# Antibody Fv variants against a YlxR domain-containing protein

The target was a YlxR domain-containing protein from Actinomycetes. The binding site comprised the end of its C-terminal helix, the short tail beyond it, and a neighbouring helix and loops.

Target sequence: MSGRTHARVCPERTCVGCRERAAKSDLLRIVVIEGECVPDDRGTLPGRGAYVHPALVCFDLAVRRRAFPRAFRAQGPLDTAAARRYVEQAAP

Starting Fv: VH: QVQLVQSGAEVKKPGASVKVSCKAFGYTFTEYFIHWVRQAPGQGLEWVGWINPNIGDTNYAQKFQGRVTMTRDTSISTAYMELSRLRSDDTAVYYCARLVTSDSDDHIWGQGTMVTVSS VL: DIQMTQSPSSVSASVGDRVTIACRASESVDNYLNWYQQRPGKAPQLLIYAASNLASGVPSRFSGSGSGTDFTLTINSLQPEDFATYYCQQGYSSPATFGGGTKLEIK

The two are predicted to dock like this:
Amino acid sequence: MSGRTHARVCPERTCVGCRERAAKSDLLRIVVIEGECVPDDRGTLPGRGAYVHPALVCFDLAVRRRAFPRAFRAQGPLDTAAARRYVEQAAP
Amino acid sequence: QVQLVQSGAEVKKPGASVKVSCKAFGYTFTEYFIHWVRQAPGQGLEWVGWINPNIGDTNYAQKFQGRVTMTRDTSISTAYMELSRLRSDDTAVYYCARLVTSDSDDHIWGQGTMVTVSS
Amino acid sequence: DIQMTQSPSSVSASVGDRVTIACRASESVDNYLNWYQQRPGKAPQLLIYAASNLASGVPSRFSGSGSGTDFTLTINSLQPEDFATYYCQQGYSSPATFGGGTKLEIK
């Protein structure tokens, strides 16, 4: 019963901000490049991804919960400023 | 003062392409996304996509994917939207806008560019 | 896509009246809901952002309320310049989507 559908399988991910599951296509992928959180809206950048709703409430919650360092197993602080500006402007 | 100024009206035949320009004044062009929104006569607003002028990346509404290309020239603070394979239902006013979510900056809309597609 | 439904599609009112316009989202958009005013022949202008915050320069007779799926724009004591079309727009999920508009006409 479970795992079988008459349509297509829609991959899901958990938003690291609000901790709710959503379709992957509804989430923004974030990767880390040289200590910086980089938005990857096309899904083409290499490396481990963390997913967040492209809304400031979820992005800021992820930052407050230290979700990005945890997701990336970062050894030090991550710069989230550029990714935050991206989210702020992409979803007005 | 801050403003966005768009190119003039265009009349096109079905199958042609149109390229609308949007020149920014009074602010640092590369610091803000430019959104494109269209409005068919007597109809509501429809989001087309955005461009980040800093690095040139874009995001298009699925309906326009494959027919729209958004570009910019940072040396003249100008964004462009090109729509190809025009159909009569592409007839609309096309707006560029600087849309923001904070209370410290204003939304700025261009005056609109009427694109008419008719045989 | 998140569908935005406005009601009514048009309303007739007199200067001095109080008018309310409703907007409903097909799924929760939290408070990521904007309101725009568009006068005939002009570009839209932002009135309200984040459901309830007045944009810069917007008169206090405008107010917004709601969260989740149900939102209201209220105009107290209508003025002649308020006769326009009003749009809601969600910024919660891509693509950004707009309501169908509410035309406010002079009675």

All structures and binding outcomes here were computed, not measured. HC and LC mark the binder's heavy and light chains, each numbered sequentially. Every step mutated the template, the best design so far, and only improvements were carried forward.

## Step 1: LC G91→L

LC G91, in CDR-L3, grazed target A91 and P92 and was changed to leucine. The predicted outcome was a steep decline in binding. No reliable pose emerged, so the cause remained unclear.

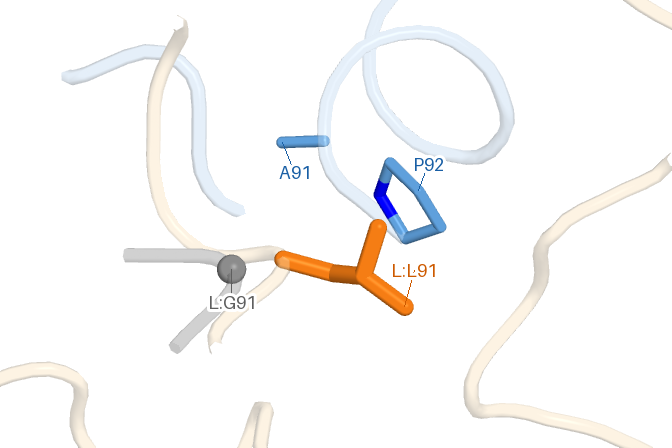
LC G91→L laid onto the earlier pose near target A91 and P92, with the old side chain gray, the new one orange and target residues blue. Here and below, any dashes link polar atoms that lie close in one sampled model; the text follows the consensus of the predictions, so the two can differ.

## Step 2: HC D57→E

HC D57, in CDR-H2, lay near the similarly charged target D41. Glutamate was tried, and modelled binding held about steady. HC E57 rested against target D41, and HC T101 gained a backbone hydrogen bond with target E88. The charge repulsion remained, perhaps limiting any benefit.

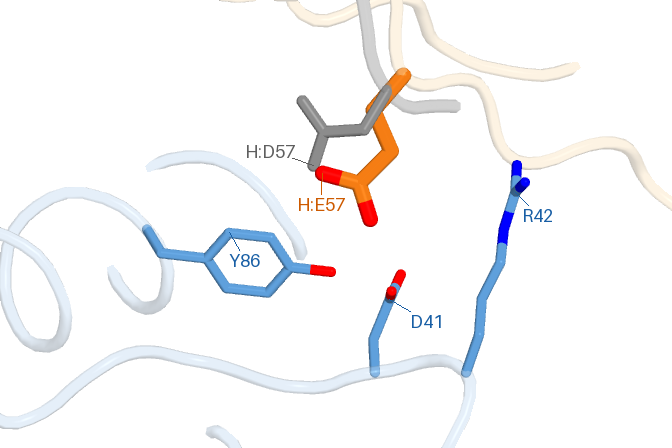
HC D57→E with target D41, R42 and Y86.

## Step 3: HC L99→Y/HC T101→S/LC Y92→F

HC L99 and T101, in CDR-H3, lay against target P92, while LC Y92, in CDR-L3, skimmed target P54 and A55. In this variant, the predicted interaction was weakened. The pose was uncertain, and no single mutation could be blamed.

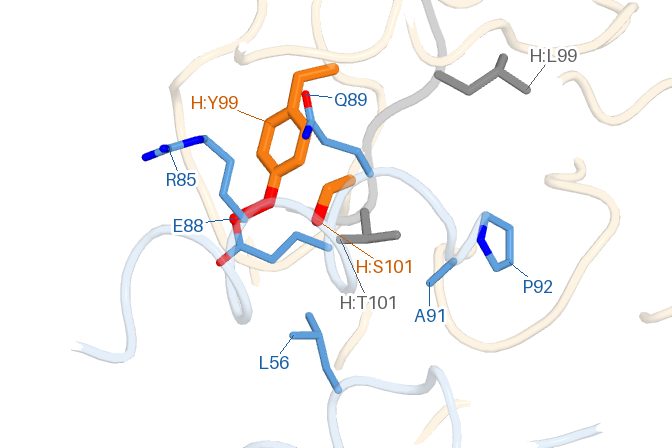
HC L99→Y/HC T101→S with target L56, E88, Q89 and P92.

## Step 4: HC D57→V/LC D30→Q/LC G91→Y

HC D57 faced target D41, LC D30 in CDR-L1 brushed target V57, and LC G91 bordered the target's tail. The computed call was that binding was roughly flat.

HC V57 packed against target D41, LC Q30 stayed peripheral, and LC Y91 reached target L56 and P92. HC S102 also met target E88. These contacts brought no net gain, but the accommodation of tyrosine suggested that size alone did not explain step 1.

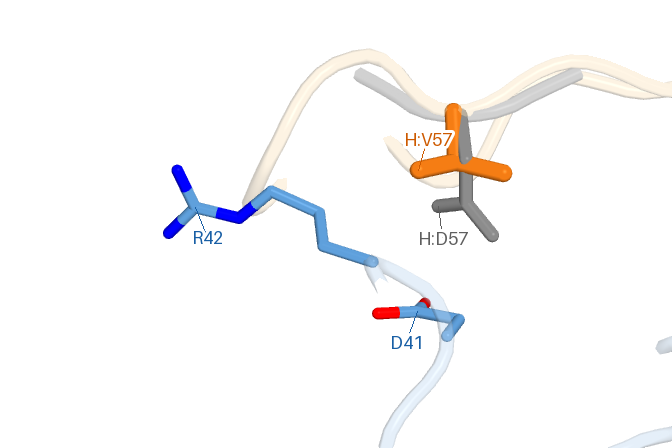
HC D57→V near target D41 and R42, with the old binder laid onto the new pose.

## Step 5: HC T58→Y

HC T58, in CDR-H2, had no consistent contact with the target. Once it became tyrosine, the predicted interaction was strengthened, and this variant became the template.

HC Y58 leaned on target R42 and hydrogen-bonded to it through the backbone. Engaging this loop apparently outweighed the loss of the bond between LC Q89 and the target P92 backbone.

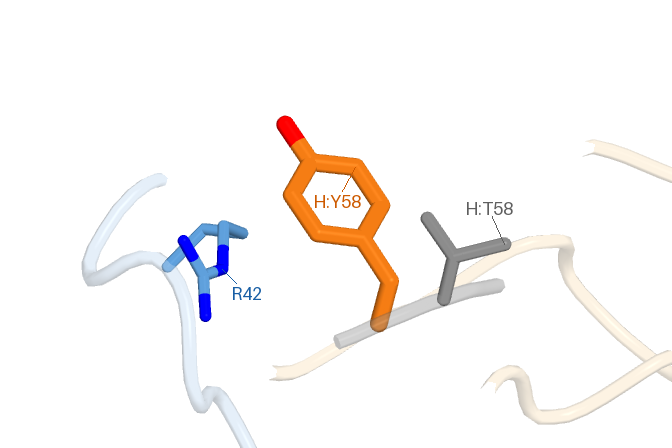
HC T58→Y with target R42.

## Step 6: HC F33→L

HC F33, in CDR-H1, nestled against target Y86, Q89 and A90 and made a backbone hydrogen bond to that glutamine. Judged against the template, leucine conferred greatly diminished predicted binding. No dependable pose resulted. Leucine kept the hydrophobic character, so the flat aromatic ring probably mattered at this helix end.

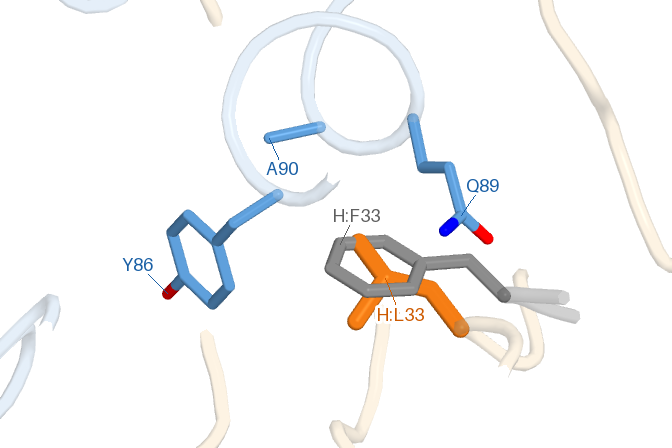
HC F33→L with target Y86, Q89 and A90.

## Step 7: LC G91→P

LC G91, in light contact with target A91 and P92, was changed to proline. The modelled outcome was a decline in binding.

LC P91 packed against target P92, whose backbone regained its bond with LC Q89 but lost that with LC N34. The hydrogen bonds from HC Y58 to target R42 and from HC S102 to target E88 also disappeared. Replacing flexible glycine with rigid proline may have shifted how the Fv sat.

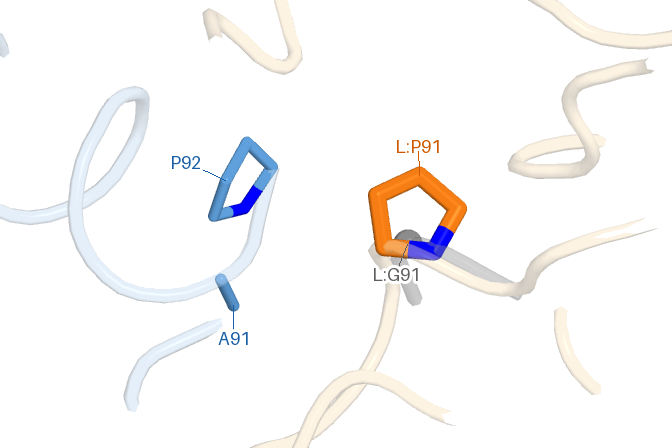
LC G91→P with target A91 and P92.

## Step 8: HC Y32→L

HC Y32, in CDR-H1, only brushed target R85 and Q89. Leucine was tried, and binding dropped in the model.

HC L32 packed against target Q89, HC I55 met target D41 and R42, and LC Q89 bonded to target P92 again. However, HC W50 lost target Y86, and HC Y58 lost target R42. The tyrosine may have helped orient the heavy chain despite its slight direct contact.

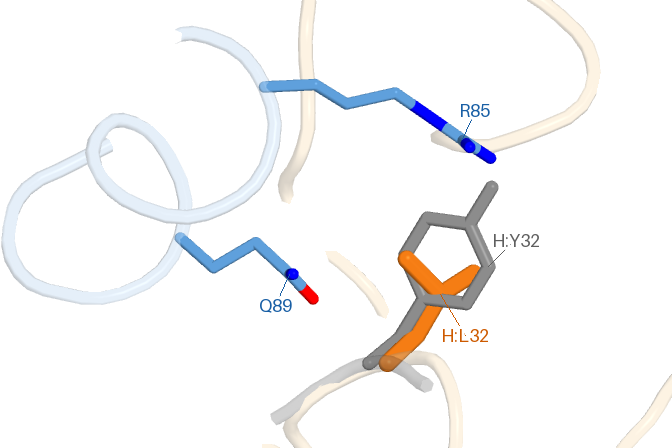
HC Y32→L near target R85 and Q89, with the old binder laid onto the new pose.

## Step 9: HC H35→I

HC H35, in CDR-H1, hydrogen-bonded to the target Q89 backbone and lay against target P92. In the isoleucine variant, the predicted interaction was severely weakened, with no trustworthy pose. Backbone carbonyls at a helix's C-terminal end lack their usual partners, and isoleucine's inability to supply one was a plausible cause.

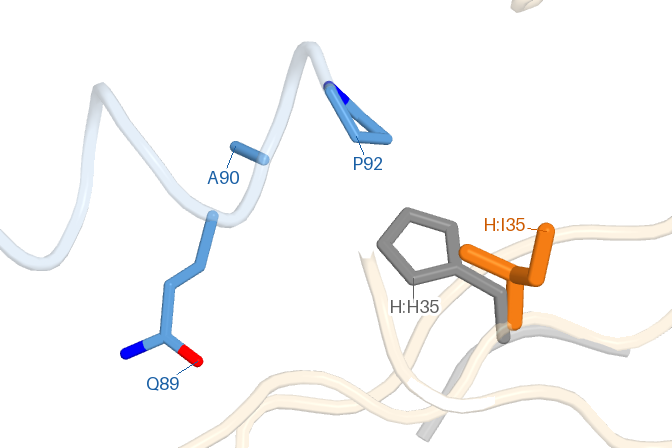
HC H35→I laid onto the earlier pose, with target Q89, A90 and P92.

## Step 10: HC D57→S/HC T101→W/LC V29→I

In the template, HC D57 hydrogen-bonded to target Y86. HC T101 touched target E88 and P92 and bonded to the former's backbone, while LC V29, in CDR-L1, made no lasting contact. The computed call was that binding was up, and all three mutations entered the template.

HC S57 hydrogen-bonded to target D41. HC W101 spanned target L56, E88 and P92, with a backbone-to-backbone bond to the glutamate. HC Y32, HC I55 and LC Q89 gained bonds to target R85, R42 and P92, respectively, while HC Y58 left target R42 and HC S102 lost its bond to target E88. A neutral partner for the aspartate and a broad ring between leucine and proline could both have helped, but neither was tested alone. LC I29 still made no stable contact.

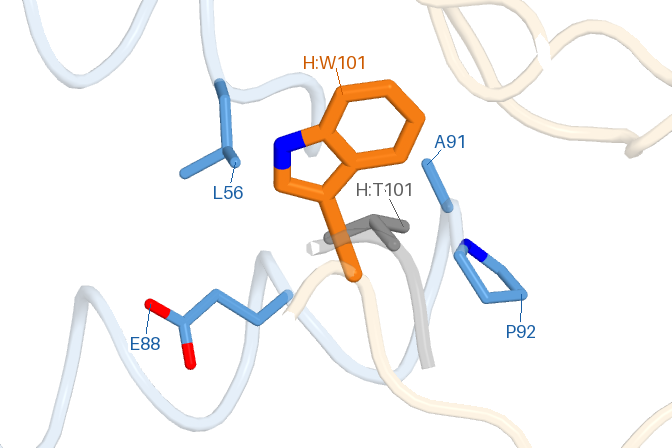
HC T101→W with target L56, E88, A91 and P92.

## Step 11: HC L99→F/LC N34→G/LC G91→P

These positions surrounded target P92: HC L99 pressed against it, LC N34 in CDR-L1 bonded to its backbone, and LC G91 grazed it. Once the mutations were made, the predicted interaction was badly undermined, and the Fv could not be placed reliably. The proline had already hurt alone in step 7. Removing the asparagine's amide and enlarging the leucine may have further disrupted the pocket.

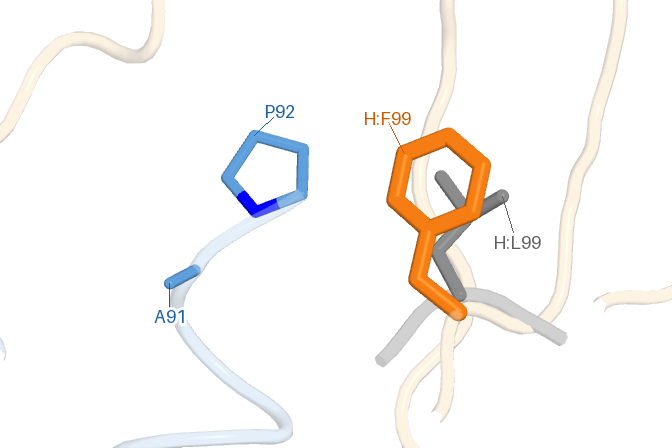
HC L99→F with target A91 and P92.

## Step 12: HC I55→G

HC I55, in CDR-H2, lay against target D41 and R42, with a backbone hydrogen bond to the arginine. Judged against the template, glycine conferred improved predicted binding and was kept.

HC G55 scarcely reached target R42, but HC S57 now packed against target D41. Removing a branched hydrophobic group beside charged residues may have let the loop settle, although the contacts alone did not clearly explain the gain.

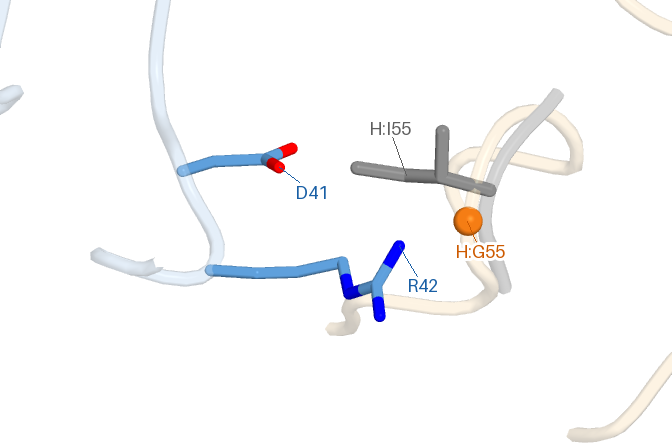
HC I55→G with target D41 and R42.

## Step 13: LC Y32→R/LC Q89→S/LC Y92→R

LC Y32, in CDR-L1, covered target L56 and V57. In CDR-L3, LC Q89 bonded to the target P92 backbone and LC Y92 rested on target V57. The predicted outcome of changing them was a decline in binding.

LC R32 kept target L56 and bonded to the target A91 backbone, LC R92 kept target V57, and LC S89 fell out of contact. Either the lost amide or poorer cover of the hydrophobic patch could have been responsible.

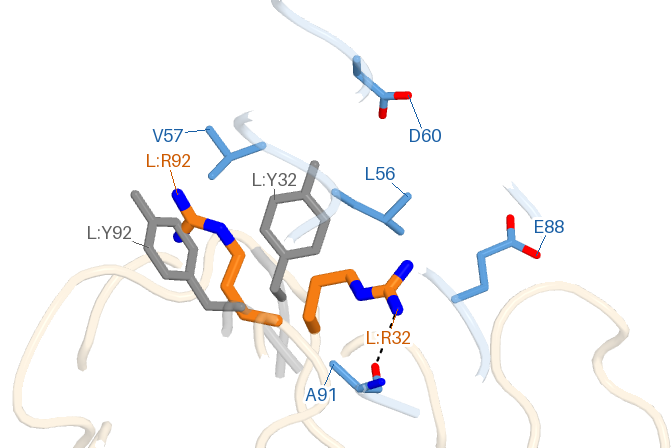
LC Y32→R/LC Y92→R with target L56, V57, D60, E88 and A91.

## Step 14: HC F33→I

HC F33 still sat against target Y86, Q89 and A90. Isoleucine was tried, and modelled binding dropped sharply.

HC I33 retained the same partners and backbone bond, and HC G55 gained a backbone bond to target R42, so the contacts did not explain the loss. As with leucine, an aliphatic side chain may have matched this surface less well than a ring.

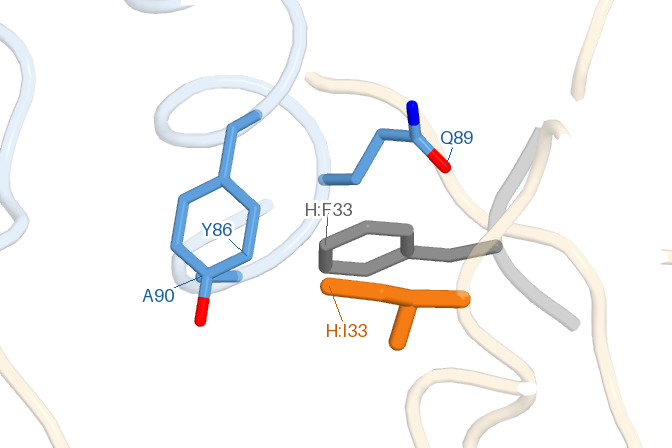
HC F33→I with target Y86, Q89 and A90.

## Step 15: HC Y32→F/HC F33→N/LC G91→R

HC Y32 skimmed target Q89, HC F33 held the helix end, and LC G91 bordered target A91 and P92. In this variant, the predicted interaction was greatly weakened.

The Fv adopted a different pose. HC F32 met target A81, HC N33 hydrogen-bonded with target E34, G35 and D79, and LC R91 formed a salt bridge with target E36. Losing HC F33 was a likely contributor, given steps 6 and 14, though its effect was not isolated here.

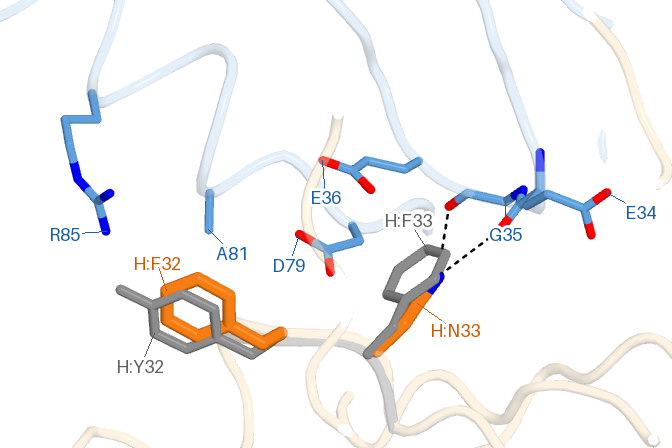
HC Y32→F/HC F33→N near target E34, G35, D79 and A81, with the old binder laid onto the new pose.

## The best design

The step 12 variant ranked highest, with predicted binding far better than the start and a confidently modelled interface. It carried HC I55→G/HC D57→S/HC T58→Y/HC T101→W/LC V29→I.

Final Fv: VH: QVQLVQSGAEVKKPGASVKVSCKAFGYTFTEYFIHWVRQAPGQGLEWVGWINPNGGSYNYAQKFQGRVTMTRDTSISTAYMELSRLRSDDTAVYYCARLVWSDSDDHIWGQGTMVTVSS VL: DIQMTQSPSSVSASVGDRVTIACRASESIDNYLNWYQQRPGKAPQLLIYAASNLASGVPSRFSGSGSGTDFTLTINSLQPEDFATYYCQQGYSSPATFGGGTKLEIK

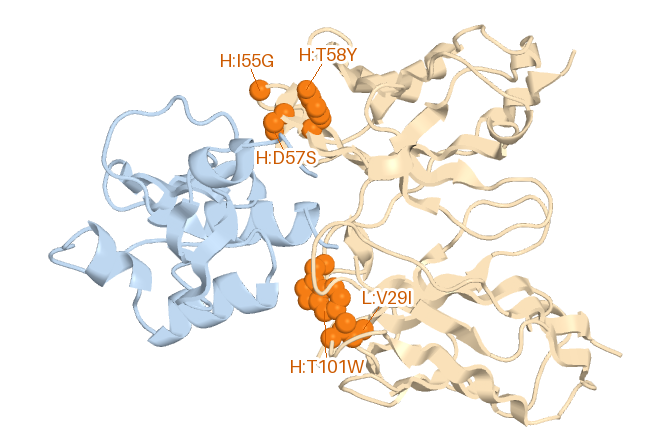
The final complex, with the target pale blue, the binder pale orange and side chains that differ from the start as orange spheres.

## What this target wants from a binder

The predictions favored a binder that enclosed the target's helix end and terminal P92. The clearest preferences were aromatic HC F33 against target Y86, Q89 and A90, and hydrogen-bonding HC H35 at the target Q89 backbone. Around target P92, the best design placed hydrophobic HC L99 and W101, with the amides of LC N34 and Q89 meeting its backbone, while LC Y32 and Y92 covered the patch at target L56 and V57. These latter positions were tested only in combinations.

Near target D41 and R42, the predictions favored small, uncharged residues: glycine at HC 55 and, less certainly, serine at HC 57. Tyrosine at HC 58 helped when introduced, although its contact did not persist.

They disfavored aliphatic replacements at HC 32, 33 and 35, and leucine or proline at LC 91. Extra contacts alone were a poor guide, since some variants added them without benefit, while removing a side chain improved predicted binding.